Designing an antibody against a plant ADF-H domain

How can an antibody cover a surface that is part oil and part charge? The site on this ADF-H domain-containing protein from Euphyllophyta is a helix with valines and methionines beside an arginine, bordered by polar loops and the end of a strand. Burying nonpolar side chains is generally favorable, but a polar group that gives up water needs a new partner.

The target sequence: MANSASGMAVEDECKLKFLELKAKRNYRFIVFRIEGQQVVVDKLGCPDESYEDFTSSLPSDECRYAVFDFDFITTENCQKSKIFFIAWSPDTSIVRMKMVYASSKRQIQKGIGWNPSRTPSNRPQRNEL

The starting antibody Fv: VH: QVQLQESGPGLVAPSQSLSITCTVSGFSLTSYFVNWVRQPPGKGLEWLGMILWSGGTLYNSALKSRLSISKDNSKSQVFLKMNSLHTDDTARYYCARDRRGPMDYWGQGTTVTVSS VL: DIVLTQSPASLSASVGETVTITCRASGNIYGYLAWYQQKQGKSPQLLVYYASNLKDGVPSRFSGSGSGTQYSLKINSLQPDDFGSYYCQHYYSLDTFGGGTKLEIK

The two are predicted to dock like this:
């Protein structure tokens, strides 16, 4: 379990599932939640799920983190993807939990190996970020 | 069994500082928040502040300049410090476990009298 | 900061009566409201959370309701053990208590 300067740990499964997403494209999205001083995997999205399925799976009144693999086809008929990191912080969630998620965002990003400037590539269908 | 117990000085002189310890058992300070609440004699409840899992804090805006909340997770203790005491700070002081908002378990409280 | 205005400040009622206590918030608190009971000389006890959920062990004659800025606690068929003080508290932002309601036997 990786500890941060703030004391928030990232459960190993978070990194493992993100690496699987990047390397194998076996999830459309991964949802993470904070449980105590630990970030854990909350939900895995199947590759055939849409963005609308993803947004419907987020609680309307609780914070979450997520990664979402957005697929698109270029005008040259090449399949591409771009992975987004999402901090879900609805107005209807309580402030103490918003603070917990805001202060821990960098830790989950580091813990899973998130790189906003590019998406590591093992397949022709990935996007660079 | 979830328990919280406050321990404080009882009597403190004006302009001095108040220190109260909340000792908890039956739960981990890494999994719950802890709030401080006070009640002056014959008056209502006043929230003072809280400490998050990470050690981050929130304070009553009117009292923020005088308050400090900290904890020691390994000792299962939460600490309240209040500076520059007035006689108005005479109250029963409680700590309470925060179940993601509502305070589901309370200590019995400790009375602090601020008097010369 | 969100202010809670609790009314009435005091209330006299007889055993068997039904009473309602109200709590008004100065801004939307999205149902993040709790009710506490405090008997003389004791610590507060949680009765209701998230506006309408009863804590385990609380008698069903207690009920909470409301949304947005308007909330209430209803106590049906008052029992002798129900007399004491009641407080609302929001936990949407910085916690704030209402001023309290003292429920006395008539």
């Amino acid at each position: 379990m990786a500890n941060s300067a703030s004391g928030m740990a990232v459960e190993d499964e978070c990194k493992l599932k993100f690496l699987e997403l990047k390397a194998k494209r076996n999830y459309r999205f991964i949802v993470f939640r904070i449980e105590g001083q630990q970030v854990v995997v909350d939900k895995l999205g199947c590759p055939d799920e849409s963005y609308e399925d993803f947004t419907s799976s987020l609680p309307s009144d609780e914070c979450r983190y997520a990664v979402f693999d957005f697929d698109f086809i270029t005008t040259e008929n090449c399949q591409k993807s771009k992975i987004f990191f999402i901090a879900w912080s609805p107005d209807t969630s309580i402030v103490r939990m918003k603070m917990v998620y805001a202060s821990s965002k960098r830790q989950i990003q580091k813990g899973i190996g998130w790189n906003p400037s590019r998406t590591p590539s093992n397949r022709p269908q990935r996007n660079e970020l | 069994q979830v328990q919280l117990q406050e321990s404080g000085p009882g009597l403190v002189a004006p302009s001095q500082s108040l220190s109260i310890t909340c000792t908890v058992s039956g739960f981990s300070l890494t999994s719950y928040f802890v709030n401080w609440v006070r009640q002056p004699p014959g008056k209502g409840l006043e929230w003072l502040g809280m400490i998050l899992w990470s050690g981050g804090t929130l304070y009553n805006s009117a009292l923020k300049s005088r308050l400090s909340i900290s904890k020691d997770n390994s000792k299962s203790q939460v600490f309240l410090k209040m500076n520059s005491l007035h006689t108005d700070d005479t109250a029963r002081y409680y700590c309470a476990r925060d179940r993601r908002g509502p305070m589901d378990y309370w200590g019995q409280g400790t009375t602090v009298t601020v008097s010369s | 900061d969100i202010v809670l205005t609790q009314s009435p400040a005091s209330l006299s009622a007889s055993v068997g009566e039904t009473v309602t206590i109200t709590c008004r918030a100065s801004g939307n608190i999205y149902g993040y409201l709790a009710w506490y009971q405090q008997k003389q000389g004791k610590s507060p006890q949680l009765l209701v959370y998230y506006a309408s959920n009863l804590k385990d062990g609380v008698p069903s004659r207690f009920s909470g309701s409301g949304s947005g800025t308007q909330y209430s606690l209803k106590i049906n068929s008052l029992q002798p053990d129900d007399f004491g003080s009641y407080y609302c508290q929001h936990y949407y932002s910085l916690d704030t208590f209402g001023g309290g309601t003292k429920l006395e036997i008539k």

All structures and binding outcomes here come from computation, and none from measurement. Numbering runs sequentially along each chain, and antibody residues are marked heavy or light.

At the outset, target Arg96 forms salt bridges with heavy Asp98 and light Asp95. Heavy Phe33, Met50, Leu52, Trp53 and Leu58 cover the helix, while light Tyr30, Tyr32 and Tyr92 meet the loop before it. Each step modifies the parent sequence, meaning the best design so far.

1. What happens when heavy Phe33Tyr and Gly101Gln are combined with light Tyr32Leu and Tyr92Met? The variant ranks far lower, and no reliable pose emerges. In the parent sequence, heavy Phe33 lies against target Arg96, Met97 and Val100, and heavy Gly101 makes a backbone hydrogen bond to Arg96. Both light tyrosines bond to the target's backbone, which leucine and methionine side chains are ill equipped to do. The blame cannot be divided among the four substitutions.

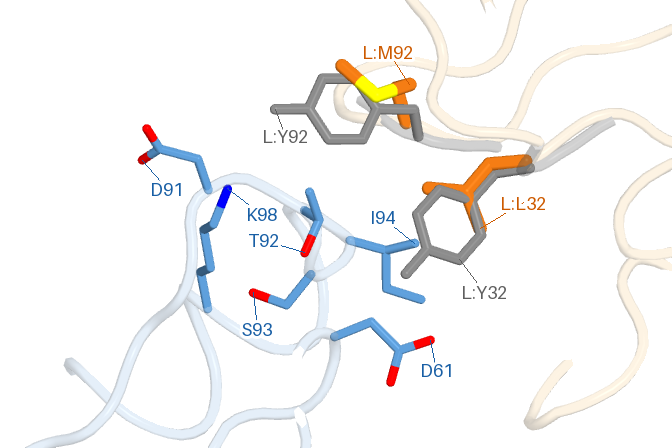
Light Tyr92Met and Tyr32Leu are laid onto the parent pose near target Asp61 and Asp91 to Ile94, with old side chains gray, new ones orange and target residues blue. Here and below, any dashes link polar atoms that lie close in one sampled model; only those that persist from model to model count as bonds in the text.

2. How does the design respond to heavy Thr30Ala and Asn35Leu with light Tyr30Phe and Ser93Asp? It ranks lower. Heavy Ala30 still touches target Gln37, but the backbone hydrogen bond between them disappears, and heavy Asp98 stops packing against target Arg96. Heavy Leu35 only grazes Arg96, as asparagine did. Light Phe30 keeps the contact with target Thr92, and light Asp93 settles against target Val95. The lost contacts may matter, but no single cause is isolated.

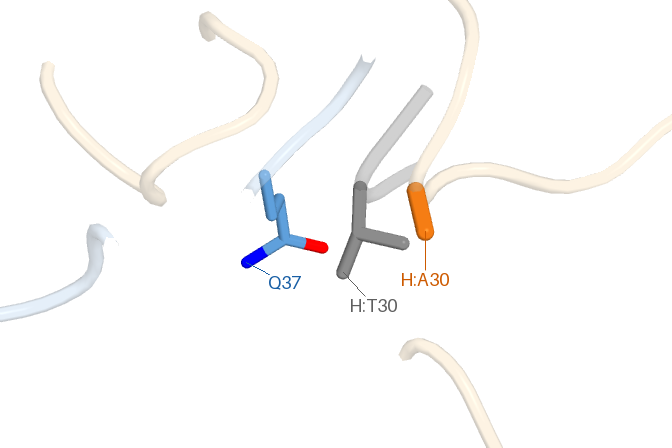
Heavy Thr30Ala is shown beside target Gln37.

3. What does heavy Trp53Ile do by itself? The modelled interaction gets much weaker, leaving the pose uncertain. This CDR-H2 tryptophan spans target Ile34, Gly36, Gln37, Met97 and Val100, linking the strand and loop to the helix. Isoleucine is also hydrophobic but much smaller, and with these neighbors it probably leaves too much surface uncovered.

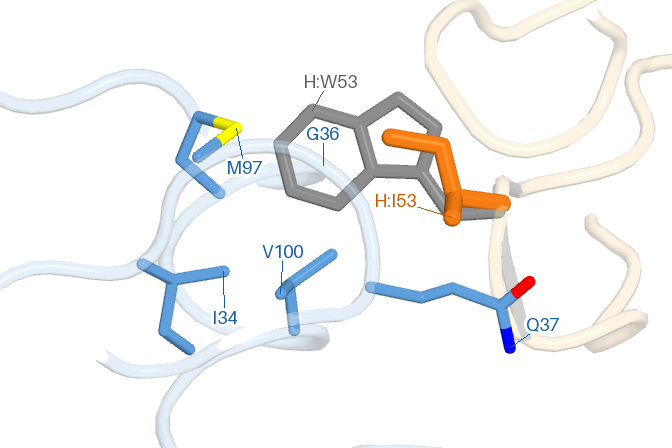
Heavy Trp53Ile is laid onto the parent pose among target Ile34, Gly36, Gln37, Met97 and Val100.

4. And light Tyr32Asp, in CDR-L1? It ranks far lower, with no dependable placement on the target. The tyrosine rests on target Thr92 and Ile94 and hydrogen-bonds to the backbone of Asp61 and Thr92. Aspartate has no ring, cannot normally donate a hydrogen bond, and would bring negative charge near target Asp61, any of which could explain the drop.

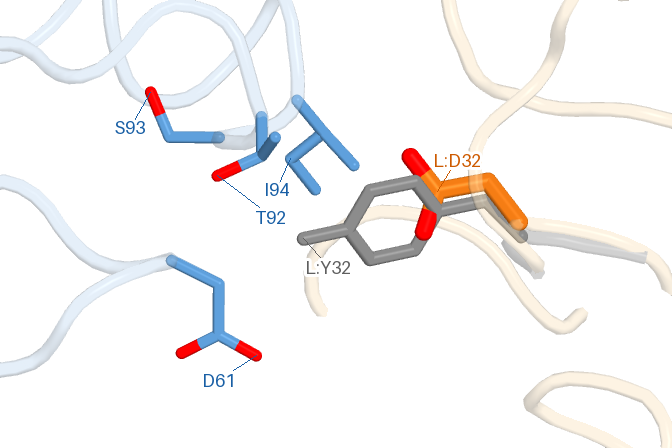
Light Tyr32Asp is laid onto the parent pose near target Asp61, Thr92, Ser93 and Ile94.

5. What comes of heavy Trp53His, Ser54Asn and Gly101Trp together with light Tyr92Val? The ranking falls steeply, and the model settles on no trustworthy complex. Heavy Ser54 only brushes target Ser6 and Gln37, but the other three positions supply broad packing or hydrogen bonds. Tryptophan at heavy 101 may also crowd the backbone's approach to target Arg96, though this combination cannot show that.

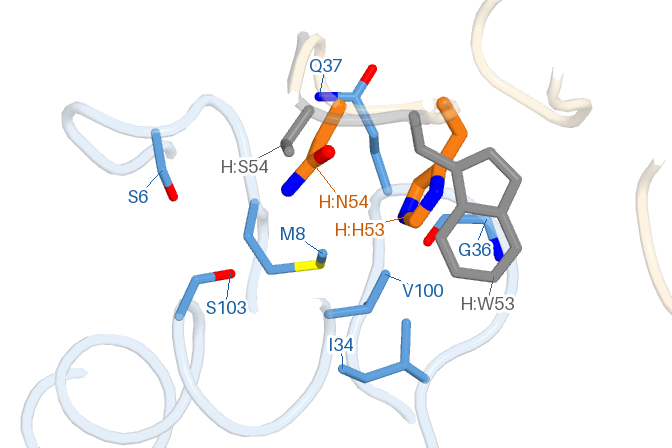
Heavy Trp53His and Ser54Asn are laid onto the parent pose near target Ser6, Gln37, Val100 and Ser103.

6. Where does light Tyr92Asn alone leave the design? Far lower in rank, and without a credible pose. This CDR-L3 tyrosine hydrogen-bonds to the backbone of target Asp91 while its own backbone pairs with target Val95. Asparagine can donate a hydrogen bond but is much shorter. Since methionine and valine here also appear in low-ranking variants, the tyrosine's reach and polar tip may both count.

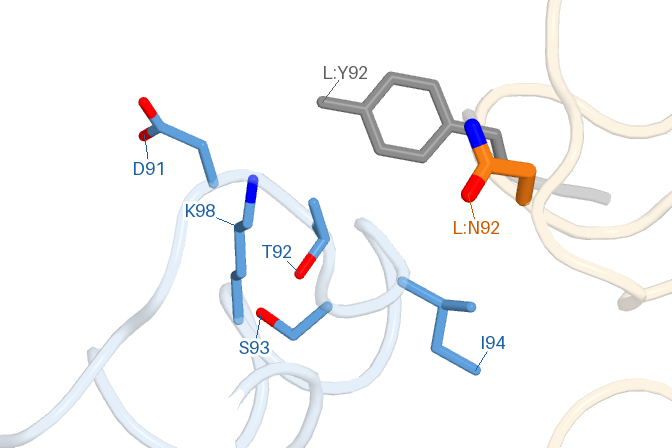
Light Tyr92Asn is shown near target Asp91, Thr92, Ser93, Ile94 and Lys98.

7. How does heavy Trp53His fare alongside light Tyr30Gln? Predicted binding is much weaker, and the docking is unresolved. Histidine offers a smaller, more polar ring to the patch around target Met97 and Val100, while glutamine removes the light-chain ring resting on target Thr92. Either could be responsible.

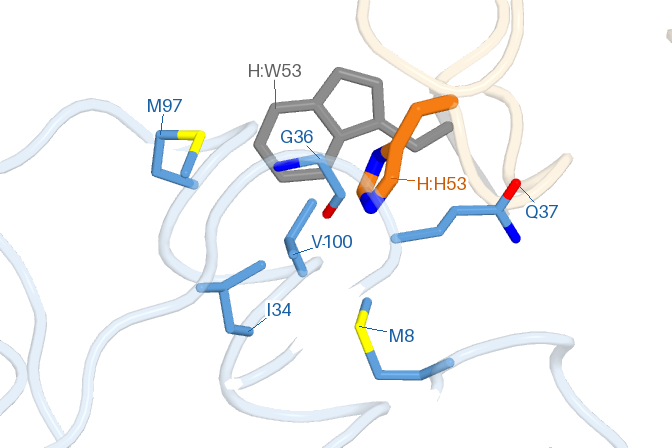
Heavy Trp53His is laid onto the parent pose near target Ile34, Gly36, Gln37, Met97 and Val100.

8. What is the effect of heavy Ser54Thr, one added methyl group? The modelled interaction gets stronger, and this variant becomes the parent sequence. Serine grazes target Ser6 and Gln37, and threonine extends that faint contact to Met8, Ser103 and Ser104. It may fill the edge of the interface better or steady CDR-H2, but such slight contacts do not fully explain the gain.

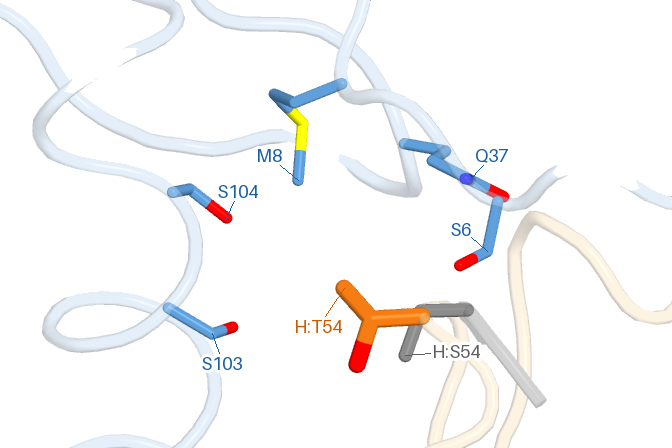
Heavy Ser54Thr is shown with target Ser6, Met8, Gln37, Ser103 and Ser104.

9. What follows from light Tyr30Asp? The design ranks much lower and has no well-defined pose. The tyrosine lies against target Thr92, a contact that phenylalanine preserved in step 2. A short, charged side chain probably makes a poor cover for this loop, which carries an acid of its own in target Asp91.

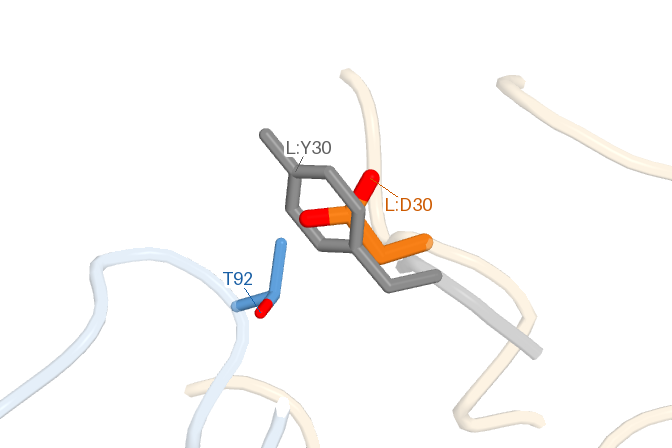
Light Tyr30Asp is shown beside target Thr92.

10. Suppose heavy Thr30Tyr, Trp53Glu and Thr54Asn accompany light Tyr50Asn: what then? The variant ranks far lower. Heavy Glu53 keeps only target Val100 from the tryptophan's patch, and heavy Leu52 loses its packing on target Arg96 and Val100. Heavy Tyr30 touches target Gln37 without the backbone bond, and light Asn50 gives up a faint contact with target Asp61. Heavy Asn54 gains a hydrogen bond to target Ser103, apparently too little to offset these losses.

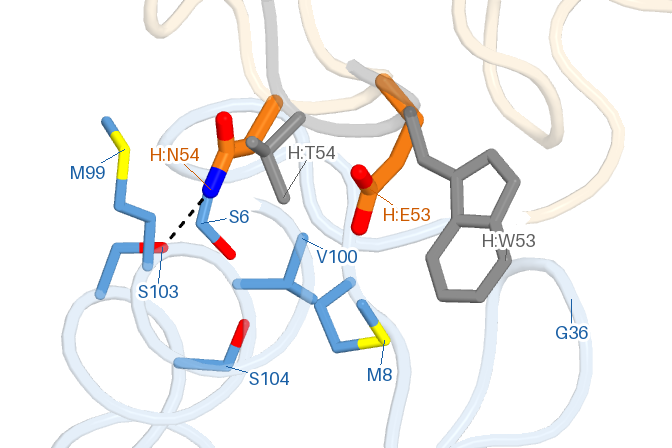
Heavy Trp53Glu and Thr54Asn are shown near target Met8, Gly36, Val100 and Ser103.

11. What about heavy Trp53Ile, Gly56Glu and Thr57Leu with light Tyr32His? This design ranks higher, and all four substitutions enter the parent sequence. Heavy Ile53 packs against target Met8 and Val100. Heavy Glu56, where glycine made no lasting contact, lies along target Met99 and hydrogen-bonds to Ser103, while heavy Leu57 only skims the target. Light His32 retains the bond to the target Thr92 backbone and the packing on Ile94.

Elsewhere, heavy Arg99 gains a salt bridge to target Glu35 and light Tyr92 reaches target Ser93, although heavy Arg100 loses its contacts with target Ile34 and Met97. The isoleucine that ranked so low in step 3 is thus accommodated, perhaps because the new contacts replace what tryptophan supplied.

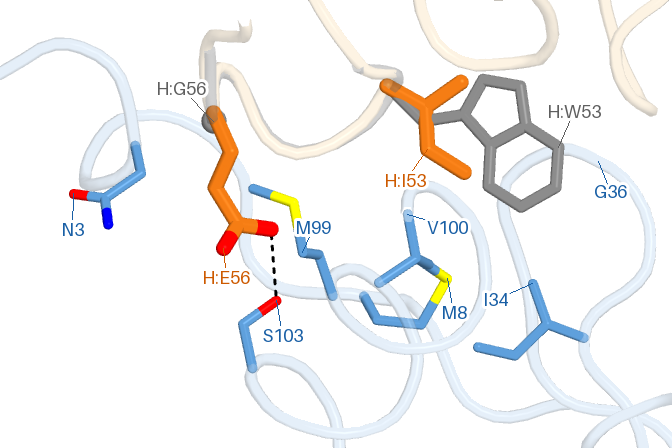
Heavy Trp53Ile and Gly56Glu are shown near target Met8, Ile34, Met99, Val100 and Ser103.

12. What results from pairing heavy Thr30Ala with light Asp95Gly? The modelled interaction strengthens, and both are carried forward. Heavy Ala30 trades a hydrogen bond to target Gln37 for packing, and light Gly95 surrenders the salt bridge to target Arg96. Meanwhile, the backbone of light Leu94 gains a hydrogen bond to that arginine. Glycine may let CDR-L3 adjust around it, though neither substitution is tested alone.

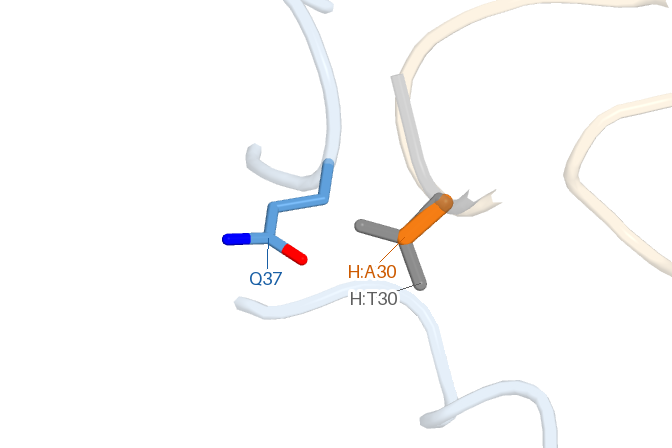
Heavy Thr30Ala is shown next to target Gln37.

13. How do light His32Tyr and Leu94Asp behave together? They rank far lower, and the antibody binds in a different modelled pose. Light Tyr32 leaves target Thr92 and Ile94 to bond with the backbone of Ile34 and Gly36 and pack against Gly36 and Met97. Light Asp94 makes no steady contact, so its bond to target Arg96 is gone. Tyrosine served at light 32 earlier, which casts suspicion on the aspartate or the changed surroundings.

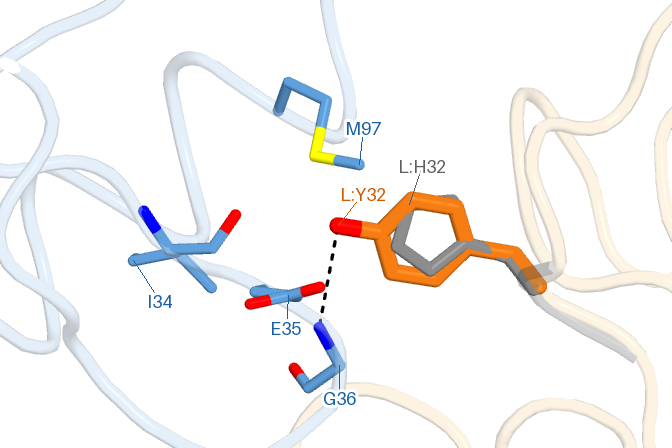
Light His32Tyr is shown near target Ile34, Glu35, Gly36 and Met97, with the old binder laid onto the new pose.

14. What does heavy Asp98Val do in CDR-H3? The modelled interaction becomes far weaker, and no convincing pose remains. Since step 12, this aspartate has supplied the only salt bridge to target Arg96. Valine probably leaves the enclosed positive charge without a counterpart.

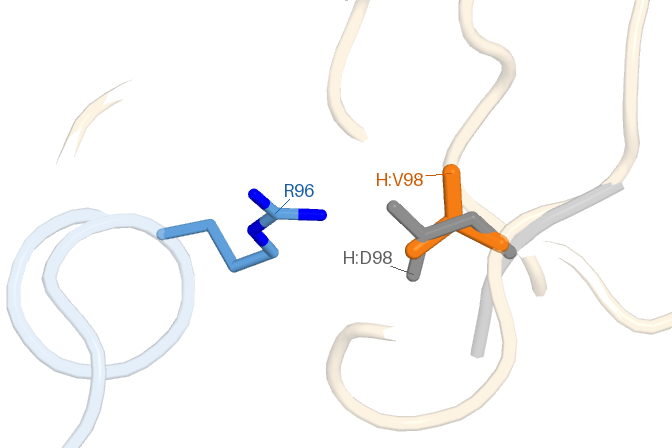
Heavy Asp98Val is laid onto the parent pose beside target Arg96.

15. What if heavy Asp98Phe, Arg99Pro and Arg100Lys come with light Tyr91Asp? The ranking drops sharply and the pose changes. Heavy Phe98 packs on target Met99 instead of pairing with Arg96, and heavy Pro99 loses the bridge to target Glu35. Heavy Lys100 exchanges a bond to the target Ile34 backbone, which the parent sequence has regained, for a backbone bond to Arg96. Light Asp91 leaves target Ile94, touches Met99 and forms a salt bridge with Arg96. Supplying an acid from elsewhere does not rescue this combination.

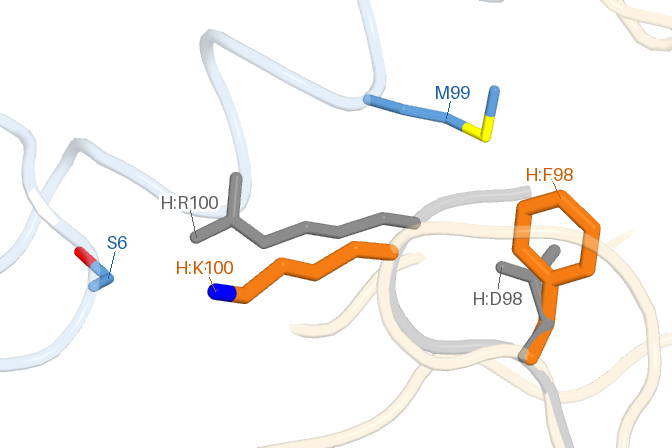
Heavy Arg100Lys and Asp98Phe are shown near target Ser6 and Met99, with the old binder laid onto the new pose.

16. What happens with heavy Leu57Thr, a return to the starting residue? The ranking is essentially unchanged, and the parent sequence keeps its leucine. Both side chains merely graze target Met99, suggesting that this position contributes little to the gain in step 11.

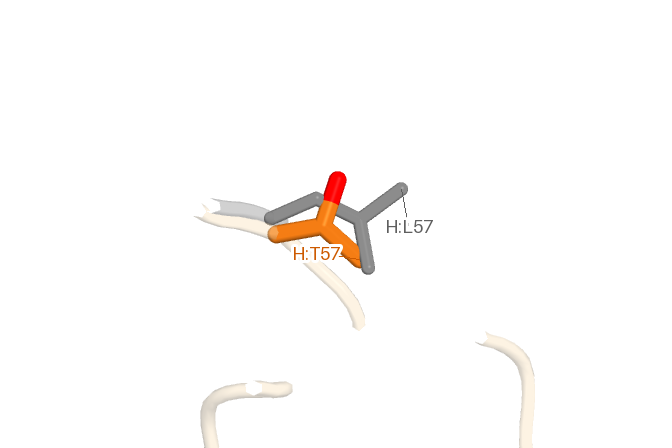
Heavy Leu57Thr is shown with no target residue near enough to draw.

The best design overall is the one from step 12, which ranks far higher than the start and has a confidently predicted interface. It carries heavy Thr30Ala, Trp53Ile, Ser54Thr, Gly56Glu and Thr57Leu, with light Tyr32His and Asp95Gly.

Its sequence: VH: QVQLQESGPGLVAPSQSLSITCTVSGFSLASYFVNWVRQPPGKGLEWLGMILITGELLYNSALKSRLSISKDNSKSQVFLKMNSLHTDDTARYYCARDRRGPMDYWGQGTTVTVSS VL: DIVLTQSPASLSASVGETVTITCRASGNIYGHLAWYQQKQGKSPQLLVYYASNLKDGVPSRFSGSGSGTQYSLKINSLQPDDFGSYYCQHYYSLGTFGGGTKLEIK

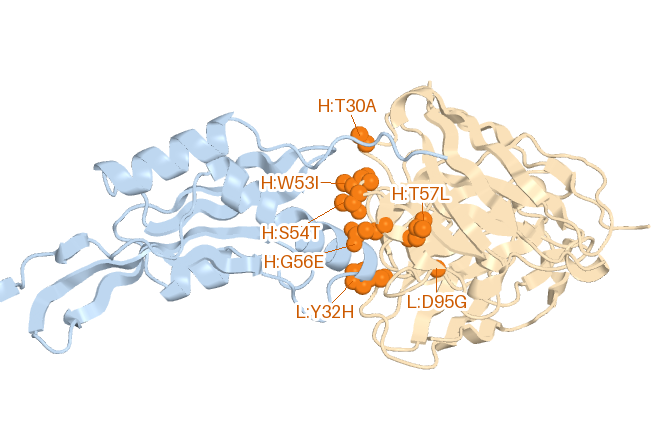
The final complex shows the target in pale blue, the binder in pale orange and side chains that differ from the start as orange spheres.

What, then, does this target want? At target Arg96, the predictions favor an acid at heavy 98, supported by backbone hydrogen bonds from heavy Gly101 and light Leu94. A second acid at light 95 appears dispensable. Over the helix, they favor nonpolar side chains at heavy 33, 50, 52, 53 and 58. Heavy 53 suits tryptophan in the starting context, and isoleucine only alongside other changes. Around the rim, the favored design has threonine at heavy 54, glutamate at heavy 56 reaching target Ser103, and arginine at heavy 99 facing target Glu35.

Along the target loop from Asp91 to Ile94, the predictions favor rings: tyrosine at light 30 and 92, and a ring that can donate a hydrogen bond at light 32. They disfavor replacing these with short acids or amides, shrinking heavy 53 without compensating contacts, and removing the heavy-chain acid that pairs with target Arg96.